The target is the antitoxin component of a HicB family toxin-antitoxin system.

Target sequence: MKNLEYYLNLPYEIIIKKLSDEDGGGYFARYKDFPYIMGDGDTQIQALEDAKEAFKCAISLMLEKGDYIKEPLNEESKVRINITLPKSLVEAIDQVSNNRSKFLADVAFRALR

Starting minibinder sequence: SPTPRETVIALFEAAARVFRKFTGNPEVPANMERAIAATGGNPTLDDLPEFFQEQVALHEARLRAARQ

This is the structural model for those sequences.
Amino acid sequence: MKNLEYYLNLPYEIIIKKLSDEDGGGYFARYKDFPYIMGDGDTQIQALEDAKEAFKCAISLMLEKGDYIKEPLNEESKVRINITLPKSLVEAIDQVSNNRSKFLADVAFRALR
Amino acid sequence: SPTPRETVIALFEAAARVFRKFTGNPEVPANMERAIAATGGNPTLDDLPEFFQEQVALHEARLRAARQ
Repeated sequence: MKNLEYYLNLPYEIIIKKLSDEDGGGYFARYKDFPYIMGDGDTQIQALEDAKEAFKCAISLMLEKGDYIKEPLNEESKVRINITLPKSLVEAIDQVSNNRSKFLADVAFRALR
Repeated sequence: SPTPRETVIALFEAAARVFRKFTGNPEVPANMERAIAATGGNPTLDDLPEFFQEQVALHEARLRAARQ
């Protein structure tokens, strides 16, 4: 059974950005696969630790509810496939996404929960 | 330990704090309170992405207006 420790040790990508002095300074951090899980701090380390605490809380809640928890994908684990889709569907995807494969994978993972 | 409701609200507060800093929009805390209130004060994790998307859209609109 996948528990909290399992997810805490997965290689999720975290994006850290420095804020300009006009924005109050400091740093923020967010998880790429869960863009609404964020943290901030006066240093990069503090922002990272804050984001990790938010992540820990969110994962704990998902585990309690039995929700699907997205795992990080890397380029080495991806499989290239050829598929045929309706033209109108592909055009609709392009209007809301800049990455067809990511969009489709995200939707499929949510549907397979 | 915190309740599930308290945990979700803490996640909303963290997102709002970061979003306010990142966008410079002082309305983000008030927008968060309205989003929480819209759920009857009982938000779930699924409500957080919707709040996030609304703040992104507001920020993009503000940037377009500022370019004129």

All structures and binding effects here are model predictions, and experiments might show something different.

The first round makes the edit F52L in the binder's third helix, and predicted binding is weaker than for the starting design. The phenylalanine rests against target residues P35, Y36 and M38, a largely nonpolar patch well suited to a broad aromatic ring. With leucine, the binder cannot be placed reliably on the target, so its new contacts are unknown. The smaller side chain may cover too little of the patch. The starting design remains the incumbent, the best design so far and the one on which the next edit is made.

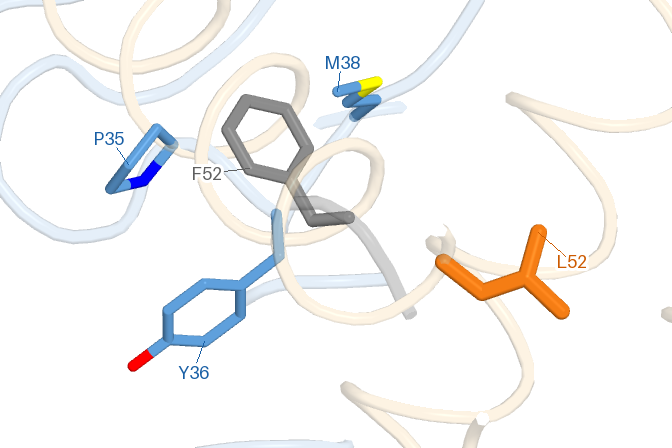
F52L, laid onto the earlier design's pose, beside target P35, Y36 and M38, with the old side chain gray, the new one orange and the target's residues blue. Dashes in these pictures mark polar contacts in a single prediction; only those that persist from model to model count as bonds in the text.

V18I, in the first helix, leaves predicted binding about the same. Valine lies against the target's strand residues F28, M38, G39 and D40, and isoleucine meets the same set. Both side chains are nonpolar and branch at the β-carbon, and the extra carbon appears to be accommodated without benefit. The incumbent keeps its valine.

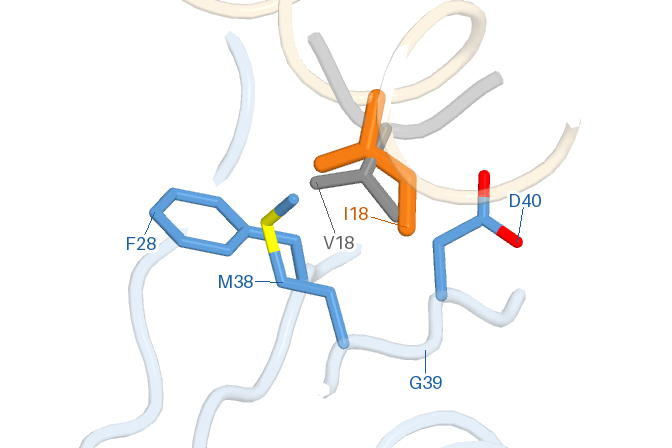
V18I with target residues F28, M38, G39 and D40.

With L11E, also in the first helix, predicted binding is weaker. The leucine touches A54 and A58 on a target helix, where small side chains leave a nonpolar surface for a larger partner to cover. The glutamate variant yields no dependable bound arrangement. A likely difficulty is that a carboxylate would have to shed water there, with nothing on the alanine side chains to compensate. The edit is dropped.

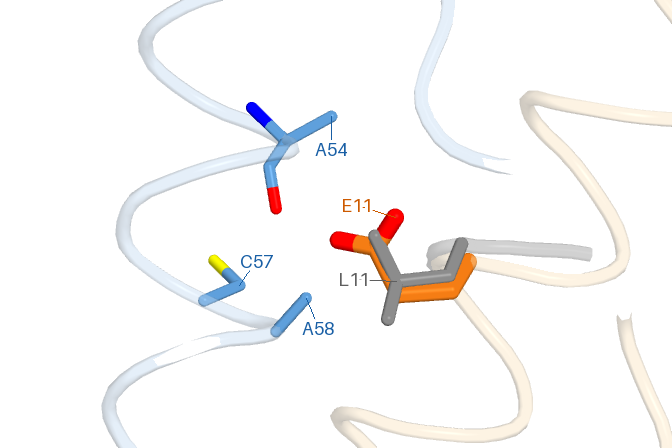
L11E beside target A54, C57 and A58.

The next round tries A14R, and predicted binding is much stronger. The alanine, in the first helix, only grazes target M38. Arginine reaches across target M38 and A54, forms a salt bridge with target D50 and donates a hydrogen bond to that residue's backbone. Its dual character plausibly explains the gain: the hydrocarbon stem covers nonpolar surface while the positively charged tip meets an acid. The A14R variant becomes the incumbent.

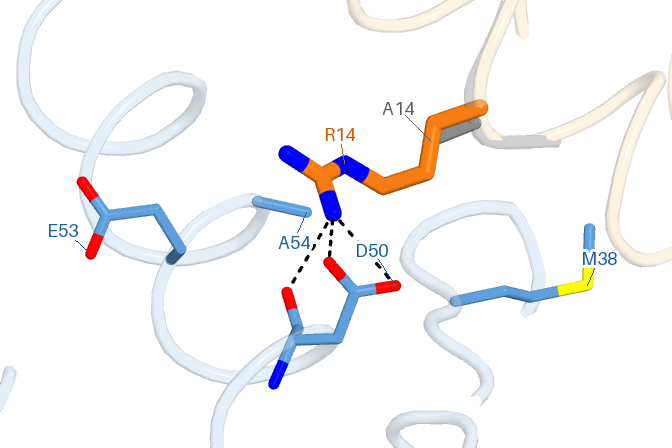
A14R among target residues M38, D50, E53 and A54.

Against this new incumbent, L11I gives weaker predicted binding. Leucine now contacts target A54, C57 and A58, whereas isoleucine keeps C57 and A58 but loses A54. The two side chains are isomers, so the difference probably lies in shape. Branching nearer the backbone seems to leave isoleucine less able to spread along the target helix. Leucine stays.

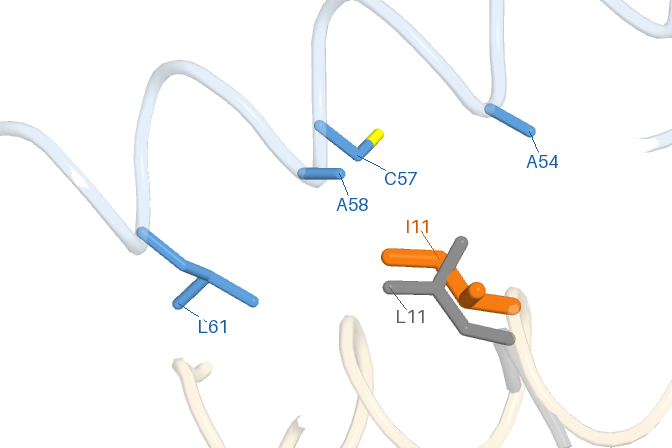
L11I with target A54, C57, A58 and L61.

Predicted binding is also weaker after F52I. Isoleucine still touches target Y36 and M38 but falls short of P35, which the ring reaches. Elsewhere, binder F22 loses its contact with target F28. Aromatic rings often sit favorably against proline, and this result, like that for leucine, suggests that a smaller aliphatic group is a poor substitute here. The incumbent retains F52.

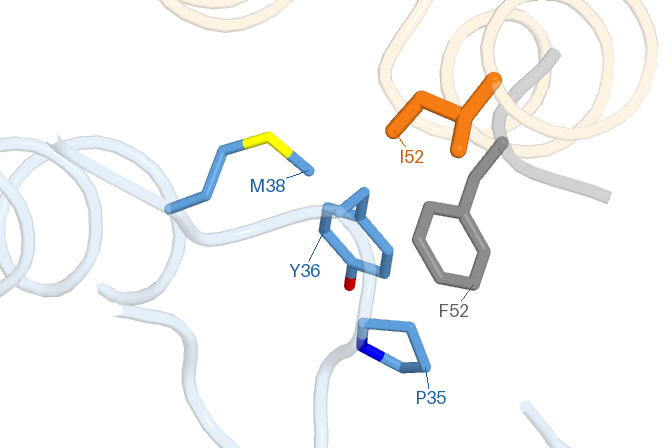
F52I against target residues P35, Y36 and M38.

F22A, toward the end of the first helix, makes predicted binding stronger. Phenylalanine contacts target L19 and F28, while alanine touches only F28, and binder R14 gains close contact with target D50. The smaller local footprint does not by itself explain the improvement. One possibility is that the bulky ring hinders the seating of the helix, and alanine's strong helical preference may also help. The edit is carried forward, making the incumbent A14R/F22A.

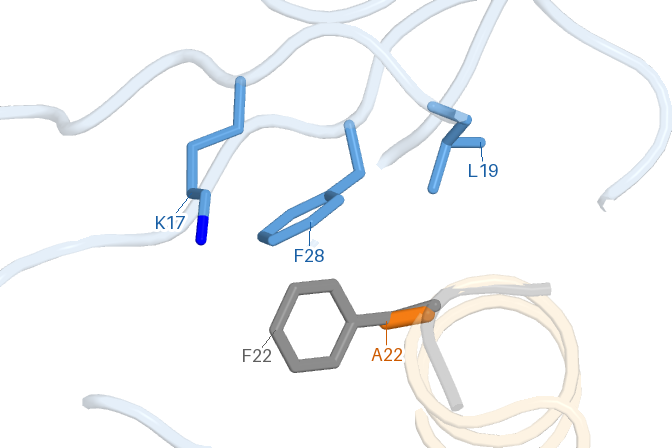
F22A near target K17, L19 and F28.

The round with R14L ends in much weaker predicted binding. Arginine lies along target M38, D50 and A54 and pairs with the charge of D50. Leucine touches target M38 and G39 but cannot make the salt bridge, and binder L11 also loses target C57. Nonpolar contact alone appears to be insufficient at position 14, and the arginine is kept.

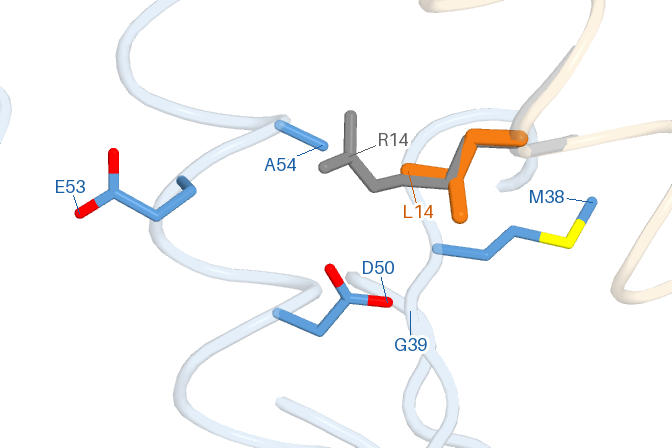
R14L with target residues M38, G39, D50, E53 and A54.

Predicted binding is essentially unchanged by L45M in the third helix. Leucine contacts target A58 and M62, while methionine contacts A58 and L61, and binder L11 slips away from target C57. The flexible methionine seems to trade one nonpolar neighbor for another with no net advantage, so the incumbent stands.

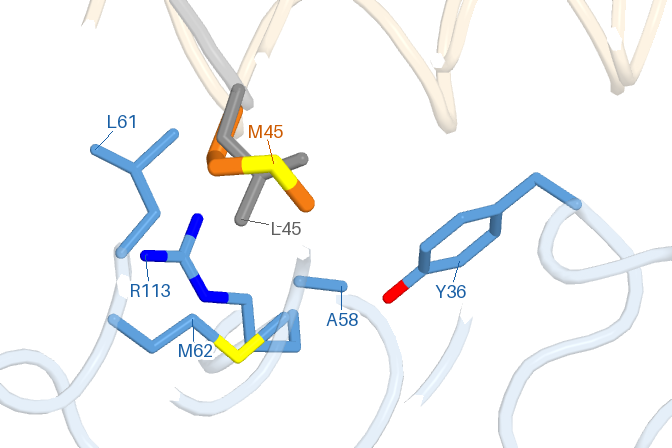
L45M amid target Y36, A58, L61, M62 and R113.

V18F makes predicted binding much weaker. The ring retains target F28 and M38 but gives up G39 and D40. Although binder P4 gains a contact with target L61, other contacts along the first helix loosen: binder L11, R14 and A22 lose their close fit with target C57, D50 and F28, respectively. Glycine has no side chain, so a helix can approach the strand closely at target G39, and a large ring probably props the two apart. The edit is not kept.

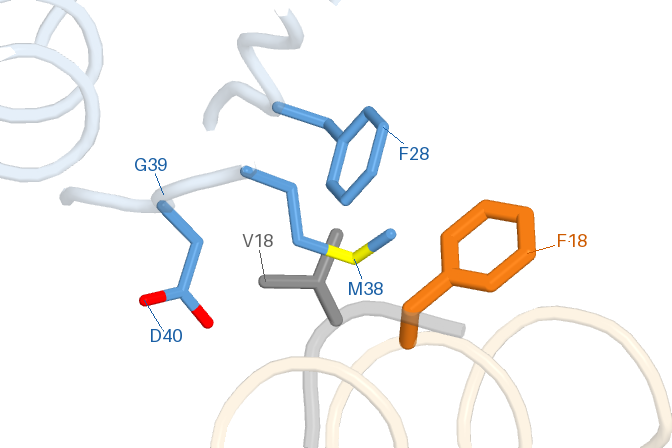
V18F facing target F28, M38, G39 and D40.

With V18M, predicted binding is again much weaker. Methionine keeps target F28, M38 and D40 but loses valine's contact with G39, and the gains and losses elsewhere match those seen with phenylalanine. Flexibility apparently does not make up for excess length. Since isoleucine is tolerated, the site seems to prefer a compact, β-branched shape, and valine remains.

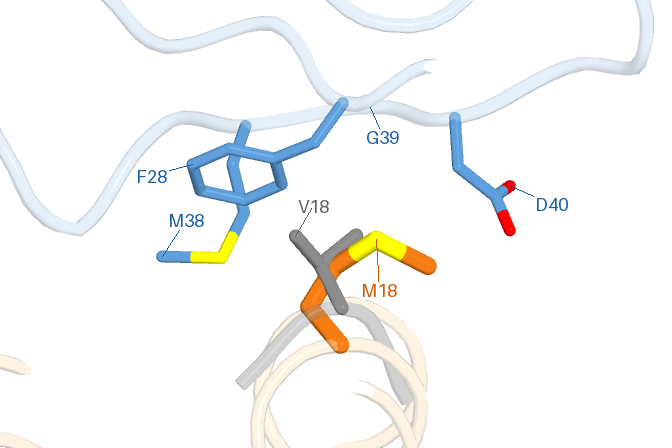
V18M beside target residues F28, M38, G39 and D40.

F52I is tried again, now on the A14R/F22A incumbent, and predicted binding is once more weaker. Of the target patch formed by P35, Y36 and M38, isoleucine touches only Y36. Among the changes elsewhere, binder L11 loses target C57, binder D46 loses a salt bridge with target K65, and binder P4 gains target L61. A setback in both backgrounds supports the inference that the ring's breadth matters, and phenylalanine is retained.

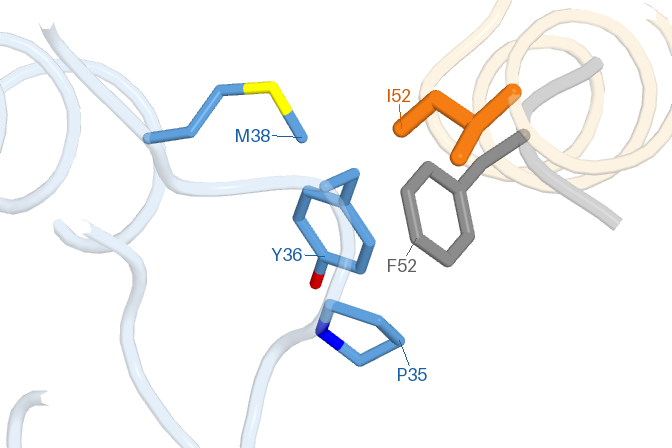
F52I with target P35, Y36 and M38.

T7I, early in the first helix, has no appreciable effect on predicted binding. Threonine and isoleucine both contact target C57 and L61. Nearby, binder P4 picks up target L61 while binder L11 loses target C57. Replacing a hydroxyl with hydrocarbon might be expected to help beside these nonpolar residues, but threonine seems to supply adequate contact already. The incumbent is unchanged.

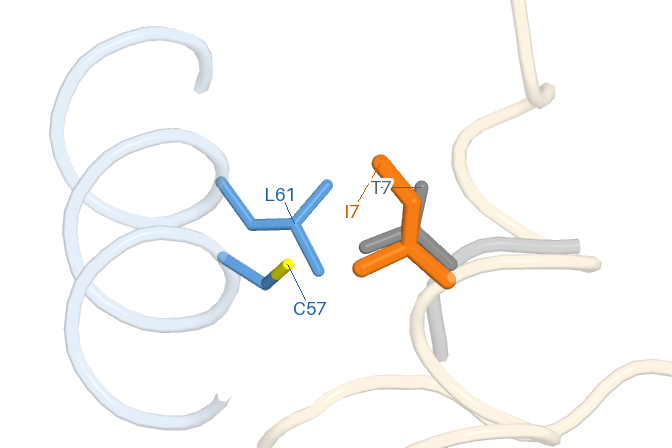
T7I next to target C57 and L61.

Much weaker predicted binding follows V18K. Whereas valine fits against target F28, M38, G39 and D40, the lysine variant has no trustworthy modelled position on the target. The acidic D40 might look like a partner for lysine, but a nearby opposite charge does not guarantee a useful salt bridge. A long, charged side chain probably suits neither the tight space nor its nonpolar surroundings. Valine stays in place.

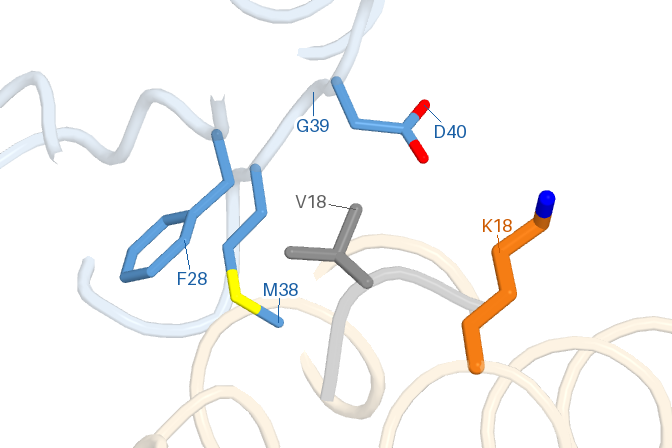
V18K, laid onto the earlier design's pose, with target F28, M38, G39 and D40.

The following round introduces P49D in the third helix, and predicted binding is stronger. Proline contacts only target Y36. Aspartate preserves that contact and also reaches target R113, forming a salt bridge. Elsewhere, binder R14 fits less closely against target D50, and binder D46 loses both its salt bridge with target K65 and an unfavorable proximity to target D67. The new charge pair is the simplest explanation, though removing proline may also alter the local backbone. The incumbent is now A14R/F22A/P49D.

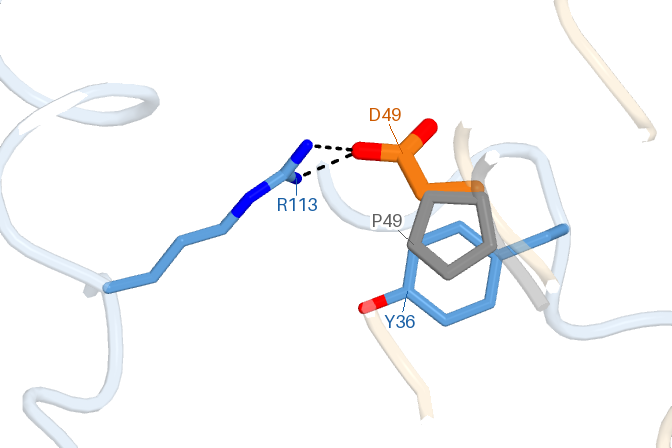
P49D with target residues Y36 and R113.

For R14Y, predicted binding is much weaker. Tyrosine touches target D50 and hydrogen-bonds to it, but arginine's salt bridge and its contacts with target M38 and A54 are gone. Binder R17 also loses its salt bridges with target D40 and D50, and binder T7 loses target C57. New contacts from binder A15 to target Y36 and from binder F19 to target M38 evidently do not compensate. Together with the alanine and leucine results, this suggests that position 14 needs both flexible reach and positive charge. Arginine is retained.

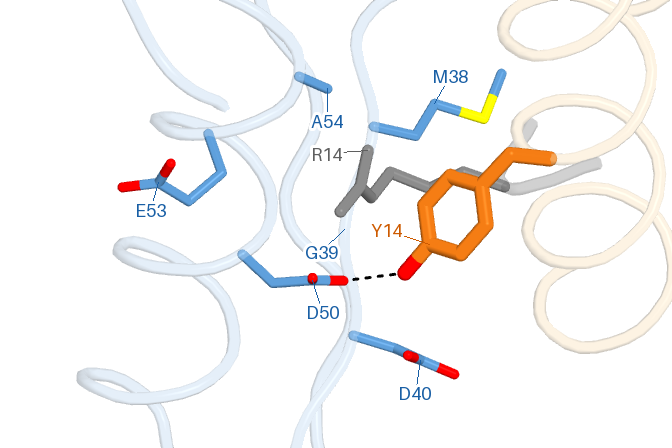
R14Y among target M38, G39, D40, D50, E53 and A54.

D49E leaves predicted binding at about the same level. Glutamate, like aspartate, contacts target Y36 and R113 and forms a salt bridge with the latter. The long, mobile arginine on the target can presumably adjust to either acid, making charge more important than exact length. The incumbent keeps aspartate.

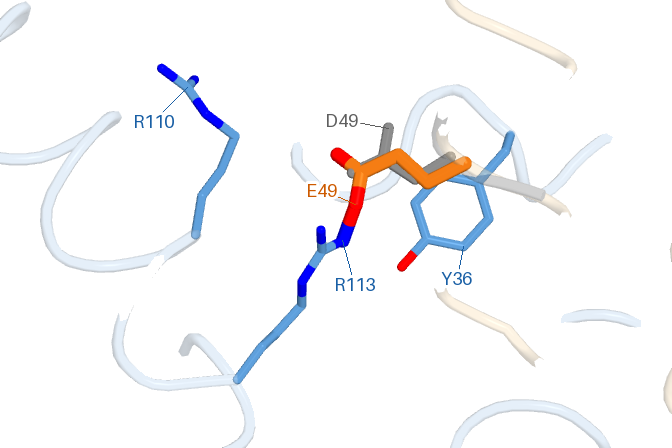
D49E near target Y36, R110 and R113.

With F19L in the binder's first helix, predicted binding is stronger. Phenylalanine makes only glancing contact with target M38, whereas leucine settles against it. Binder R14 also gains close contact with target D50, as does binder R17 with target D40. The smaller side chain may fit the methionine better and let the helix bring its charged residues nearer their partners. The edit is kept.

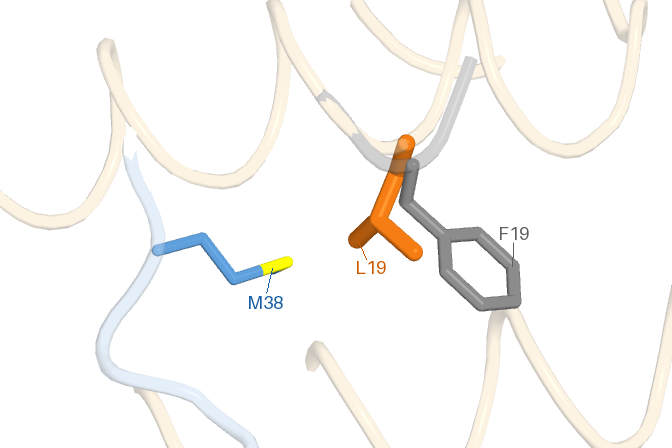
F19L beside target M38.

The best design overall is A14R/F19L/F22A/P49D. Its predicted binding is much stronger than that of the starting design, and its interface is modelled with confidence.

Final minibinder sequence: SPTPRETVIALFERAARVLRKATGNPEVPANMERAIAATGGNPTLDDLDEFFQEQVALHEARLRAARQ

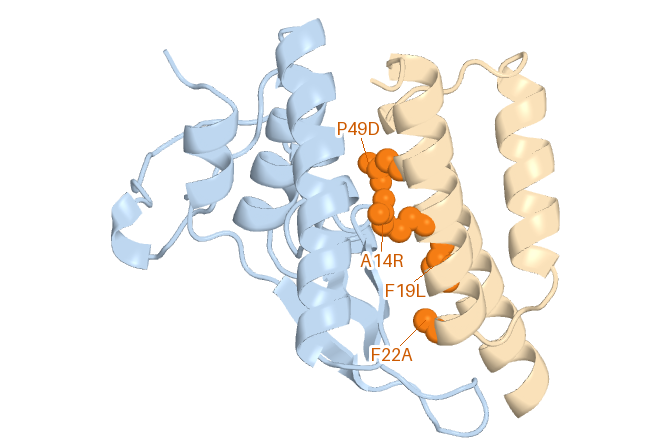
The whole final complex, with the target pale blue, the binder pale orange and the side chains that differ from the start shown as orange spheres.

For this target, the predictions favor a closely fitted nonpolar center bordered by complementary charges. On the binder's first helix, position 18 calls for a compact, β-branched residue, valine or isoleucine, over target F28, M38 and G39. Leucine is favored at binder position 11, against target A54, C57 and A58, and at position 19, against target M38. Alanine does better than phenylalanine at position 22, while position 7 accepts threonine or isoleucine. Arginine at position 14 brings the largest predicted gain, covering nonpolar surface and pairing with target D50. Binder R17 and K21 extend this positive border, with R17 bridging to target D40 and D50 and K21 to D40, although neither is tested by an edit.

On the third helix, the predictions favor phenylalanine at position 52 across target P35, Y36 and M38, and either acid at position 49 facing target R113. Leucine or methionine serves at position 45. In the final model, binder D46 also pairs with target R113, and binder L48 rests against target Y36. The changes to avoid are long or bulky side chains at binder position 18, glutamate or isoleucine at 11, uncharged replacements for the arginine at 14, and smaller aliphatic residues in place of the ring at 52.